Scientist: The target is a tetratricopeptide repeat protein from Gammaproteobacteria: MDTIIKQAIELRKEAKYQESRDLLATLLDDEKYAAKAHLHIAWSYDNQGKEQQAIEHYVLSLSGVLSSVERFDALFGLASTYRSLGLYAEALSYFEQTK

The starting nanobody, numbered sequentially along its chain, is: QVQLQESGGGLVQAGGSLRLSCAASGNIPIDTIMGWYRQAPGKERELVASIIGDSHTDYADSVKGRFTISRDNAKNTVYLQMNSLKPEDTAVYYCAAGRFSGGPESYREPSSYNYWGQGTQVTVSS

Backbone model:
Amino acid sequence: MDTIIKQAIELRKEAKYQESRDLLATLLDDEKYAAKAHLHIAWSYDNQGKEQQAIEHYVLSLSGVLSSVERFDALFGLASTYRSLGLYAEALSYFEQTK
Amino acid sequence: QVQLQESGGGLVQAGGSLRLSCAASGNIPIDTIMGWYRQAPGKERELVASIIGDSHTDYADSVKGRFTISRDNAKNTVYLQMNSLKPEDTAVYYCAAGRFSGGPESYREPSSYNYWGQGTQVTVSS
């Protein structure tokens, strides 16, 4: 499954965002990879400036199984997305959780 | 608009230490990625270290255990402490800043950094 994640990253770098998300969606039924897949989906939406969809997927990611590095990345991305929306109280709350 | 100014470079003997500083002007949000890159003659610019927030760091394998990146948000400054220097560390060192926008792989890509300093020369003599 690391191959699928690697391919999805390359697609996102190429701005092929929907293709990247379609590939990640194949992992959403796998308990070991679902949270990681949601994290990468959130990043794809963030890169497009689709903040509300990104938030949805950051939250789904944080409800699943993540490494400590992945959890940091999810919290930081969520906080940064809230800041971009001007929701500064929410952003601060999540930035504090990254400490 | 962010402007970056490096300092602390110079000539040092192998085994020695230097501390690079990068002062940023302008408003630097907490979610800014800061990093140090280096470029030796005839080589590509390569990541040395990066930091997100005040504690989430990444290092090139060649500098792990010898170099430490740190950030003082109150001073808008990022530092690179370089210990146990080797001649292979000789390069122009650049400070860079960018916004976090998508995944940990972006920490290593020069294209993820929107602002670059002028560079400071580090020369390590044998």

All structures and binding changes here are computed predictions, not observations.

Does p.Asp31His with p.Gly53Ser make a weaker binder? Asp31 in CDR1 lies against target Phe76 and Phe95, hydrogen-bonds to Ser80 and forms a salt bridge with Arg83. Binder Gly53 in CDR2 only grazes Phe76.

Colleague: Yes, predicted binding is weaker, so the starting sequence remains the working design. The mutant has no reliable pose. Losing the charge pair with target Arg83 may contribute, but either mutation could be responsible.

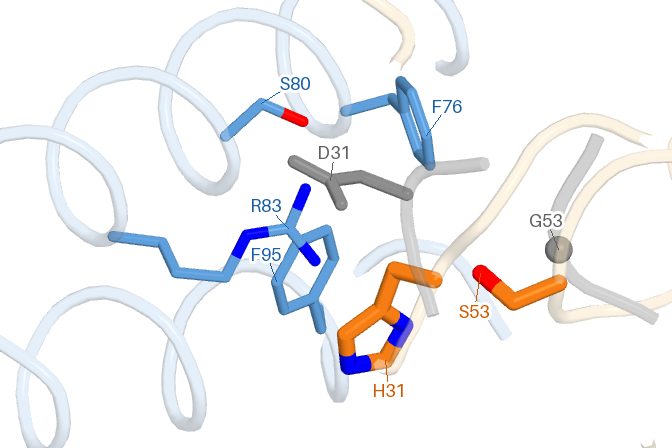
Mutations p.Asp31His and p.Gly53Ser, with old side chains gray, new ones orange, and target Phe76, Ser80, Arg83 and Phe95 blue. The close-ups each come from a single predicted structure, whose polar contacts are dashed; the text counts only contacts that most of the models share.

Scientist: His56 in CDR2 rests on target Phe72. Would you expect p.His56Arg to destabilise the complex?

Colleague: No, the complex is likely stabilised, and this becomes the working design. Arg56 keeps the Phe72 contact and adds a salt bridge to target Asp73. Its long, positively tipped chain seems to suit a ring beside an acid, although binder Gly102 loses a backbone hydrogen bond to target Arg12.

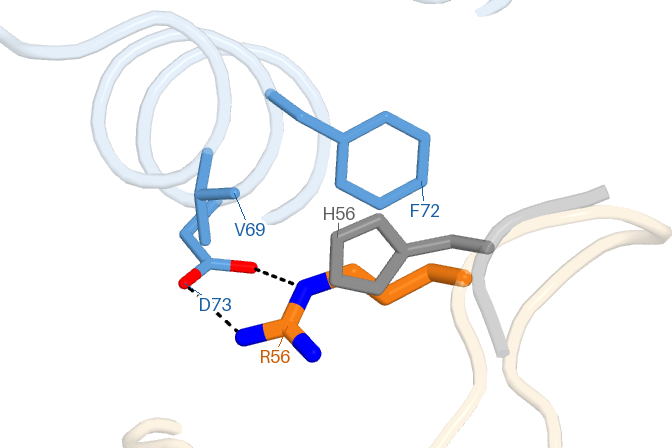
Mutation p.His56Arg with target Val69, Phe72 and Asp73.

Scientist: Does p.Ile52Phe with p.Arg56Trp outperform the working design? Ile52 in CDR2 touches target Phe76, while Arg56 spans Phe72 and Asp73.

Colleague: No, it is predicted to underperform badly and is dropped. Its placement is uncertain, but tryptophan cannot form the salt bridge, and two bulky rings may crowd this patch.

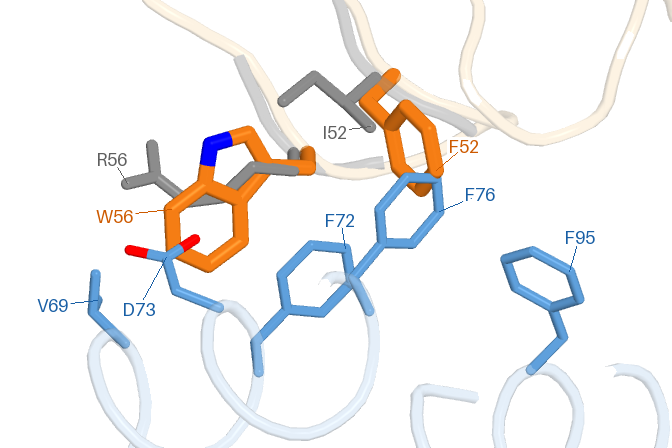
Mutations p.Arg56Trp and p.Ile52Phe laid onto the earlier pose, with target Val69, Phe72, Asp73, Phe76 and Phe95.

Scientist: Might p.Gly53Ser with p.Ser106Glu weaken binding? Gly53 skims target Phe76, and Ser106 in CDR3 has no steady partner.

Colleague: Predicted binding is stronger, in fact, and both are kept. Glu106 forms a salt bridge with target Arg12 and a hydrogen bond with Asn47. Binder Ile33 gains contact with target Phe76 as binder Phe100 loses it. Ser53 makes no lasting contact, so the new charge pair is the likelier cause, though it is not isolated.

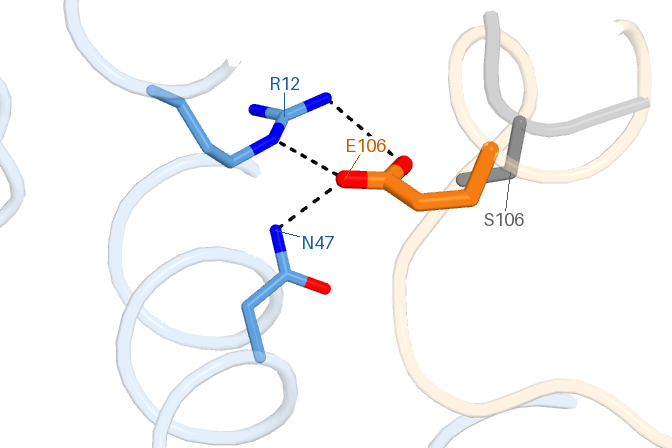
Mutation p.Ser106Glu with target Arg12 and Asn47.

Scientist: Would p.Asp31Glu with p.Arg56Lys destabilise the complex? The old residues pair with target Arg83 and Asp73, respectively, and both charges are preserved.

Colleague: Yes, severe destabilisation is expected, and neither is kept. No dependable pose emerges. Charge alone seems insufficient at one or both sites: glutamate is longer than aspartate, and lysine lacks arginine's flat hydrogen-bonding head.

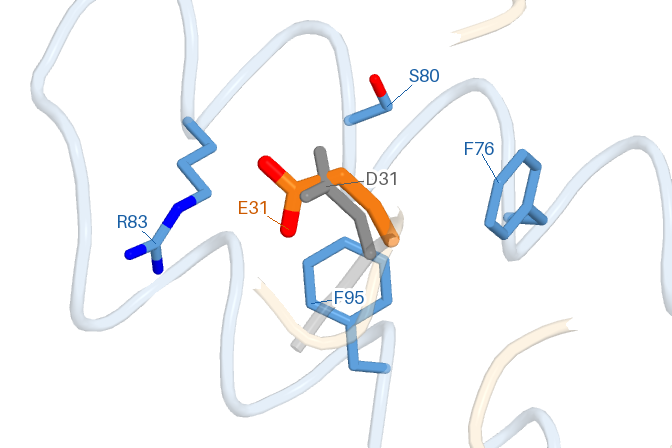
Mutation p.Asp31Glu with target Phe76, Ser80, Arg83 and Phe95.

Scientist: Binder Ile52 now touches target Phe72 and Phe76, and binder Ser101 meets Asp46. Is it correct that p.Ile52Phe with p.Ser101Val outperforms the working design?

Colleague: No, it underperforms in the prediction and is set aside. Phe52 touches both rings, and Val101 reaches target Trp43, Asp46 and Gly77. However, binder Pro104 leaves Trp43 and binder Glu106 leaves Asn47, so the added packing may come at the expense of its CDR3 neighbours.

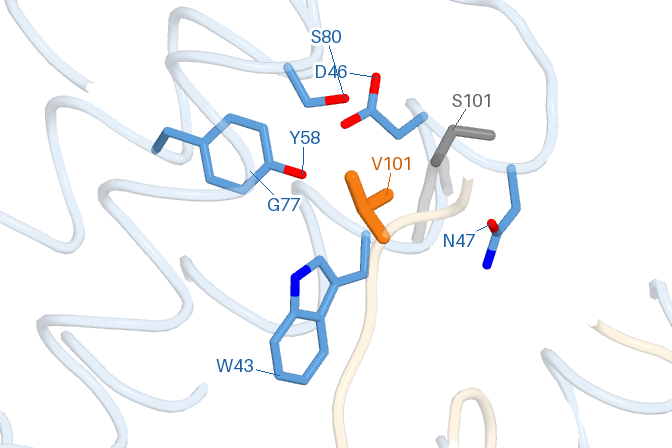
Mutation p.Ser101Val with target Trp43, Asp46, Asn47 and Gly77.

Scientist: Ile33 in CDR1 leans on target Phe76. Does p.Ile33Ser make a weaker binder?

Colleague: Yes, modelled binding is weaker, so isoleucine stays. Ser33 has no steady contact, and binder Ile52 loses target Phe72. A small polar side chain probably supports this hydrophobic region less well than a branched nonpolar one.

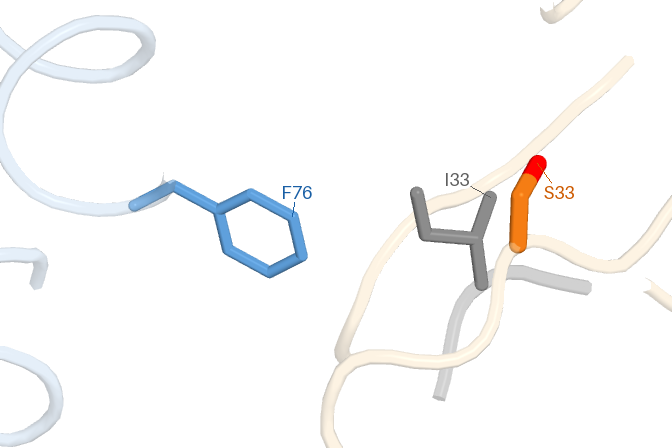
Mutation p.Ile33Ser with target Phe76.

Scientist: Would you expect p.Asp31Leu with p.Phe100Gln to destabilise the complex? Asp31 bonds to target Ser80 and Arg83, while Phe100 in CDR3 just brushes Ser80.

Colleague: No, predicted stability is about the same, and the working design stands. Leu31 gives up the polar bonds but nestles against target Phe76, Ala79, Ser80, Arg83 and Phe95. Gln100 hydrogen-bonds to target Asp46 and Tyr58. These gains may offset the missing salt bridge.

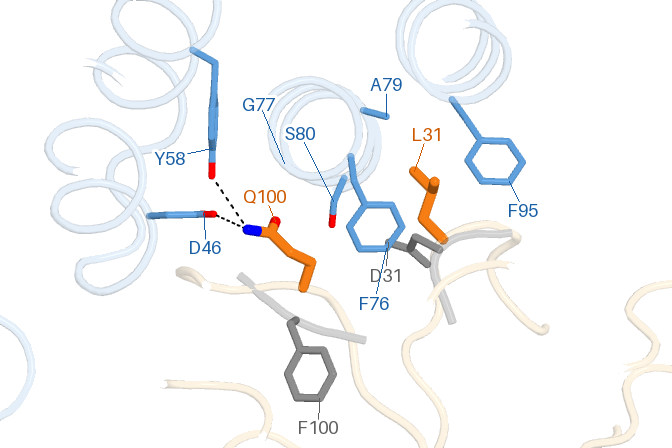
Mutations p.Asp31Leu and p.Phe100Gln with target Asp46, Tyr58, Phe76, Ala79, Ser80 and Phe95.

Scientist: Does p.Ile52Leu with p.Glu105Ser beat the working design? Ile52 sits against target Phe72 and Phe76, and Glu105 against target Ile9.

Colleague: No, its computed binding falls far short, and it is dropped. Without a trustworthy pose, the contacts cannot explain why.

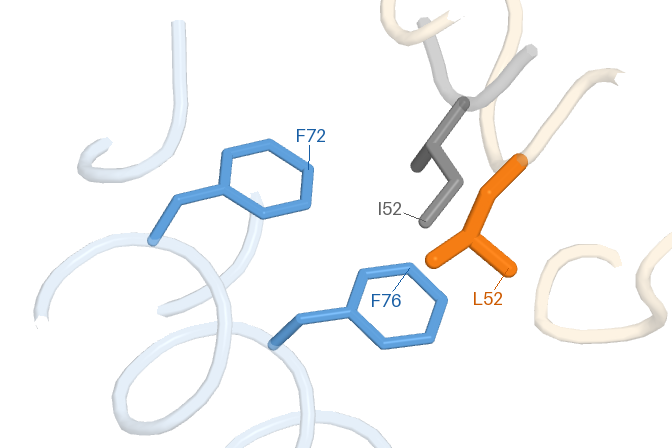
Mutation p.Ile52Leu with target Phe72 and Phe76.

Scientist: I wonder whether p.Arg56Gln with p.Gly103Trp weakens binding. Arg56 engages target Phe72 and Asp73, and Gly103 hardly reaches target Trp43.

Colleague: Yes, predicted binding is far weaker, with no settled pose, so neither carries forward. Glutamine removes the charge facing Asp73, and tryptophan may obstruct a turn that glycine allows. Either could account for the loss.

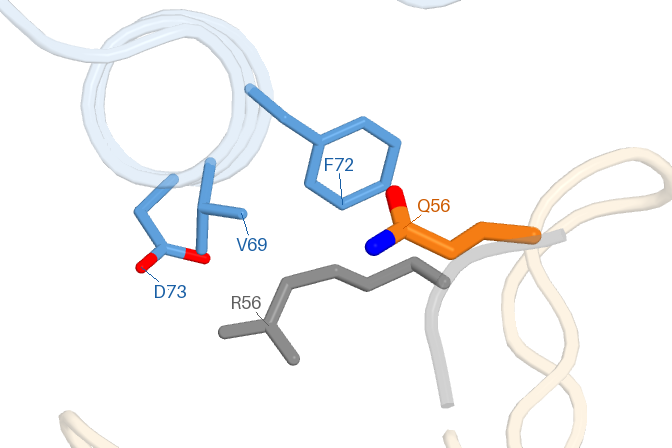
Mutation p.Arg56Gln with target Val69, Phe72 and Asp73.

Scientist: Would p.Asp31Tyr with p.Gly102Phe destabilise the complex? Asp31 contacts target Phe76, Ser80, Arg83 and Phe95, and the backbone of Gly102 now hydrogen-bonds to target Trp43.

Colleague: Yes, the complex is expected to be much less stable, and the mutant is discarded. It cannot be placed reliably. The rings may be too large for these sites, and the charge pair with Arg83 is no longer possible.

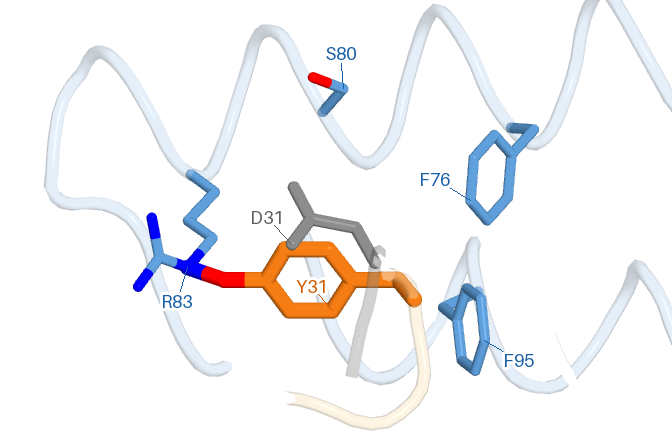
Mutation p.Asp31Tyr with target Phe76, Ser80, Arg83 and Phe95.

Scientist: Is it fair to say p.Phe100Leu with p.Tyr107Phe outperforms the working design? Phe100 grazes target Ser80, and Tyr107 rests on target Phe76.

Colleague: No, predicted performance is on par, so nothing changes. Leu100 picks up Phe76 while Phe107 lets go of it, which may amount to an even exchange.

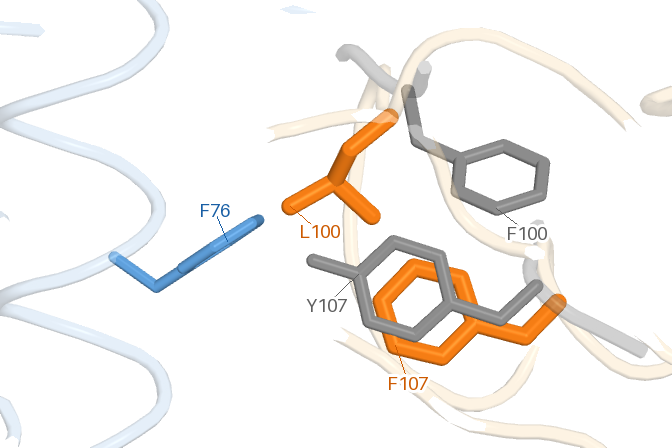
Mutations p.Phe100Leu and p.Tyr107Phe with target Phe76.

Scientist: In CDR3, Ser101 touches target Asp46 and Pro104 lies on target Trp43. Does p.Ser101Arg with p.Pro104Phe give a weaker binder?

Colleague: No, a stronger one is predicted, and it becomes the working design. The pose shifts, with backbone hydrogen bonds from Arg101 to target Asn47 and from Phe104 to target Asp73. Binder Phe100 regains target Phe76 as binder Ile33 leaves it. Since the new bonds involve backbone, the benefit may come from reseating the loop more than from either side chain.

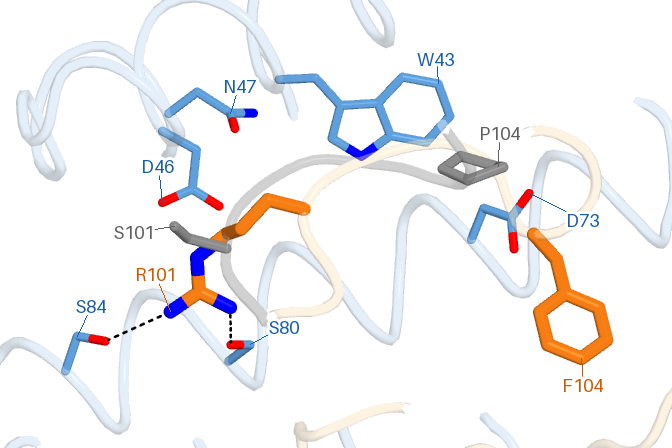
Mutations p.Ser101Arg and p.Pro104Phe with target Trp43, Asp46, Asn47 and Asp73.

Scientist: Neither Ile33 nor Gly98 now has a steady contact with the target. Would you expect p.Ile33Val with p.Gly98Ala to destabilise the complex?

Colleague: No, it is predicted to be stabilised, and both are kept. Neither new residue has a steady contact either, but binder Pro29, Asp31 and Phe100 gain contacts with target Arg83, Phe95 and Asp73, respectively. The effect is probably indirect: valine stays branched and nonpolar, while alanine may stiffen the base of CDR3.

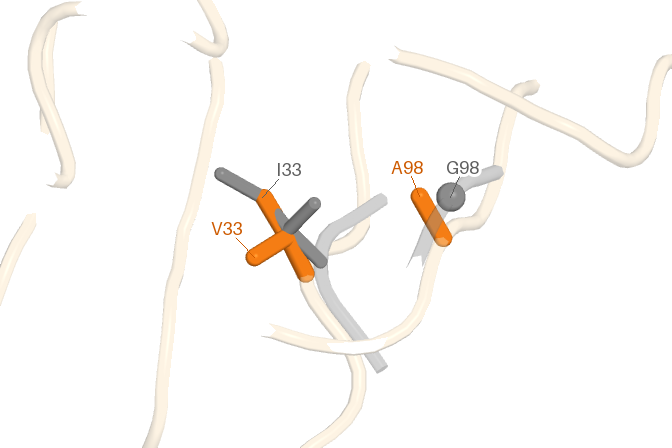
Mutations p.Ile33Val and p.Gly98Ala, with no target residue near enough to draw.

Scientist: On this background, does p.Ile52Leu with p.Glu105Ser outperform the working design? Ile52 still touches target Phe72 and Phe76, while Glu105 now lies near target Asp73.

Colleague: Yes, it does in the prediction, and both carry forward. Leu52 keeps only Phe76, and Ser105 has no regular partner. Binder Arg56 gains target Val69, and binder Glu106 gains Ile9. Removing repulsion between two acids may explain why a pair that fares so poorly in the earlier pose helps in this one, though leucine's share is unknown.

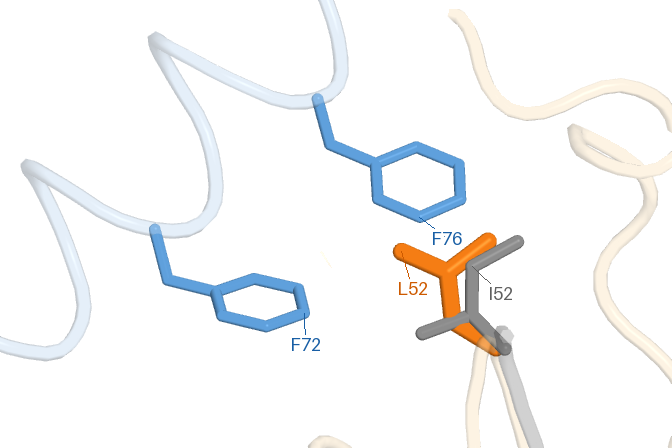
Mutation p.Ile52Leu with target Phe72 and Phe76.

Scientist: Might p.Arg99Met with p.Phe100Trp weaken binding? Arg99 sits near the similarly charged target Arg83, and Phe100 lies against target Asp73 and Phe76.

Colleague: Yes, computed binding is far weaker, and neither is kept. Met99 scarcely reaches Arg83, and Trp100 adds target Trp43, but binder Phe104 loses its backbone bond to Asp73. The larger ring may displace the loop, or Arg99 may help shape it. The contacts alone do not explain so large a loss.

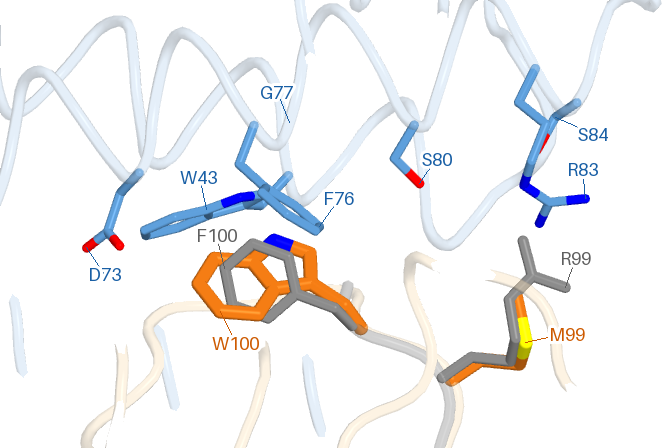
Mutations p.Phe100Trp and p.Arg99Met with target Trp43, Asp73, Phe76 and Arg83.

Scientist: Binder Leu52 rests on target Phe76. Would p.Leu52Ser destabilise the complex?

Colleague: Yes, a large loss of stability is predicted, so leucine stays. Ser52 makes no lasting contact. Binder Asp54 now meets target Phe72 and Phe76, but an acid is probably a poor substitute for hydrophobic cover on those rings.

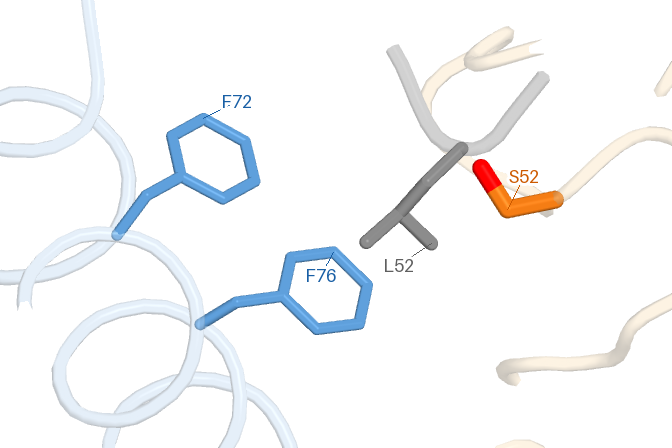
Mutation p.Leu52Ser with target Phe72 and Phe76.

Scientist: Which design is best overall?

Colleague: It carries p.Ile33Val, p.Ile52Leu, p.Gly53Ser, p.His56Arg, p.Gly98Ala, p.Ser101Arg, p.Pro104Phe, p.Glu105Ser and p.Ser106Glu. Its interface is confidently modelled, and it is predicted to bind far better than the start: QVQLQESGGGLVQAGGSLRLSCAASGNIPIDTVMGWYRQAPGKERELVASILSDSRTDYADSVKGRFTISRDNAKNTVYLQMNSLKPEDTAVYYCAAARFRGGFSEYREPSSYNYWGQGTQVTVSS

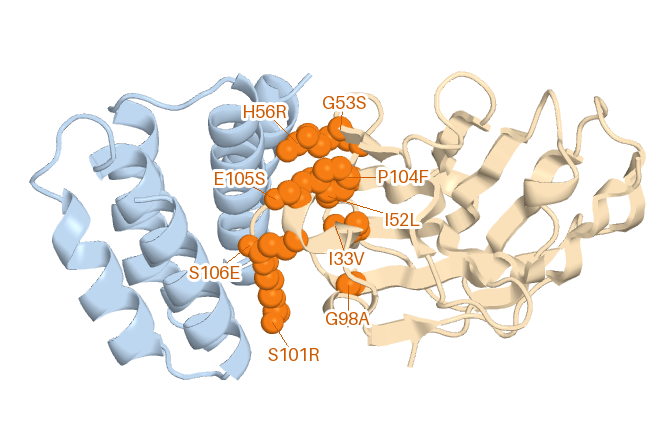
The whole final complex, with the target pale blue, the binder pale orange and side chains that differ from the start as orange spheres.

Scientist: What does this target want from a binder?

Colleague: The predictions favor hydrophobic cover on target Phe76, supplied by an aliphatic residue at binder position 52 and phenylalanine at 100. Around that centre they favor three charge pairs: binder Asp31 with target Arg83, binder Arg56 with target Asp73, and binder Glu106 with target Arg12. Leucine at 31 is tolerated alongside Gln100, without gain. Binder Pro29 and Ile30 add packing on target Arg83 and Phe95, while CDR3 positions 101 and 104 make backbone bonds to target Asn47 and Asp73. Small nonpolar residues at binder positions 33 and 98 seem to offer indirect support.

The predictions argue against serine at 33 or 52. Less certainly, because those mutations come in pairs, they discourage replacing Arg56, putting rings at 31, 52, 102 or 103, combining Met99 with Trp100, and leaving an acid at 105 beside target Asp73. They also favor revisiting rejected mutations once the pose shifts, because the same side chain may then face different neighbours.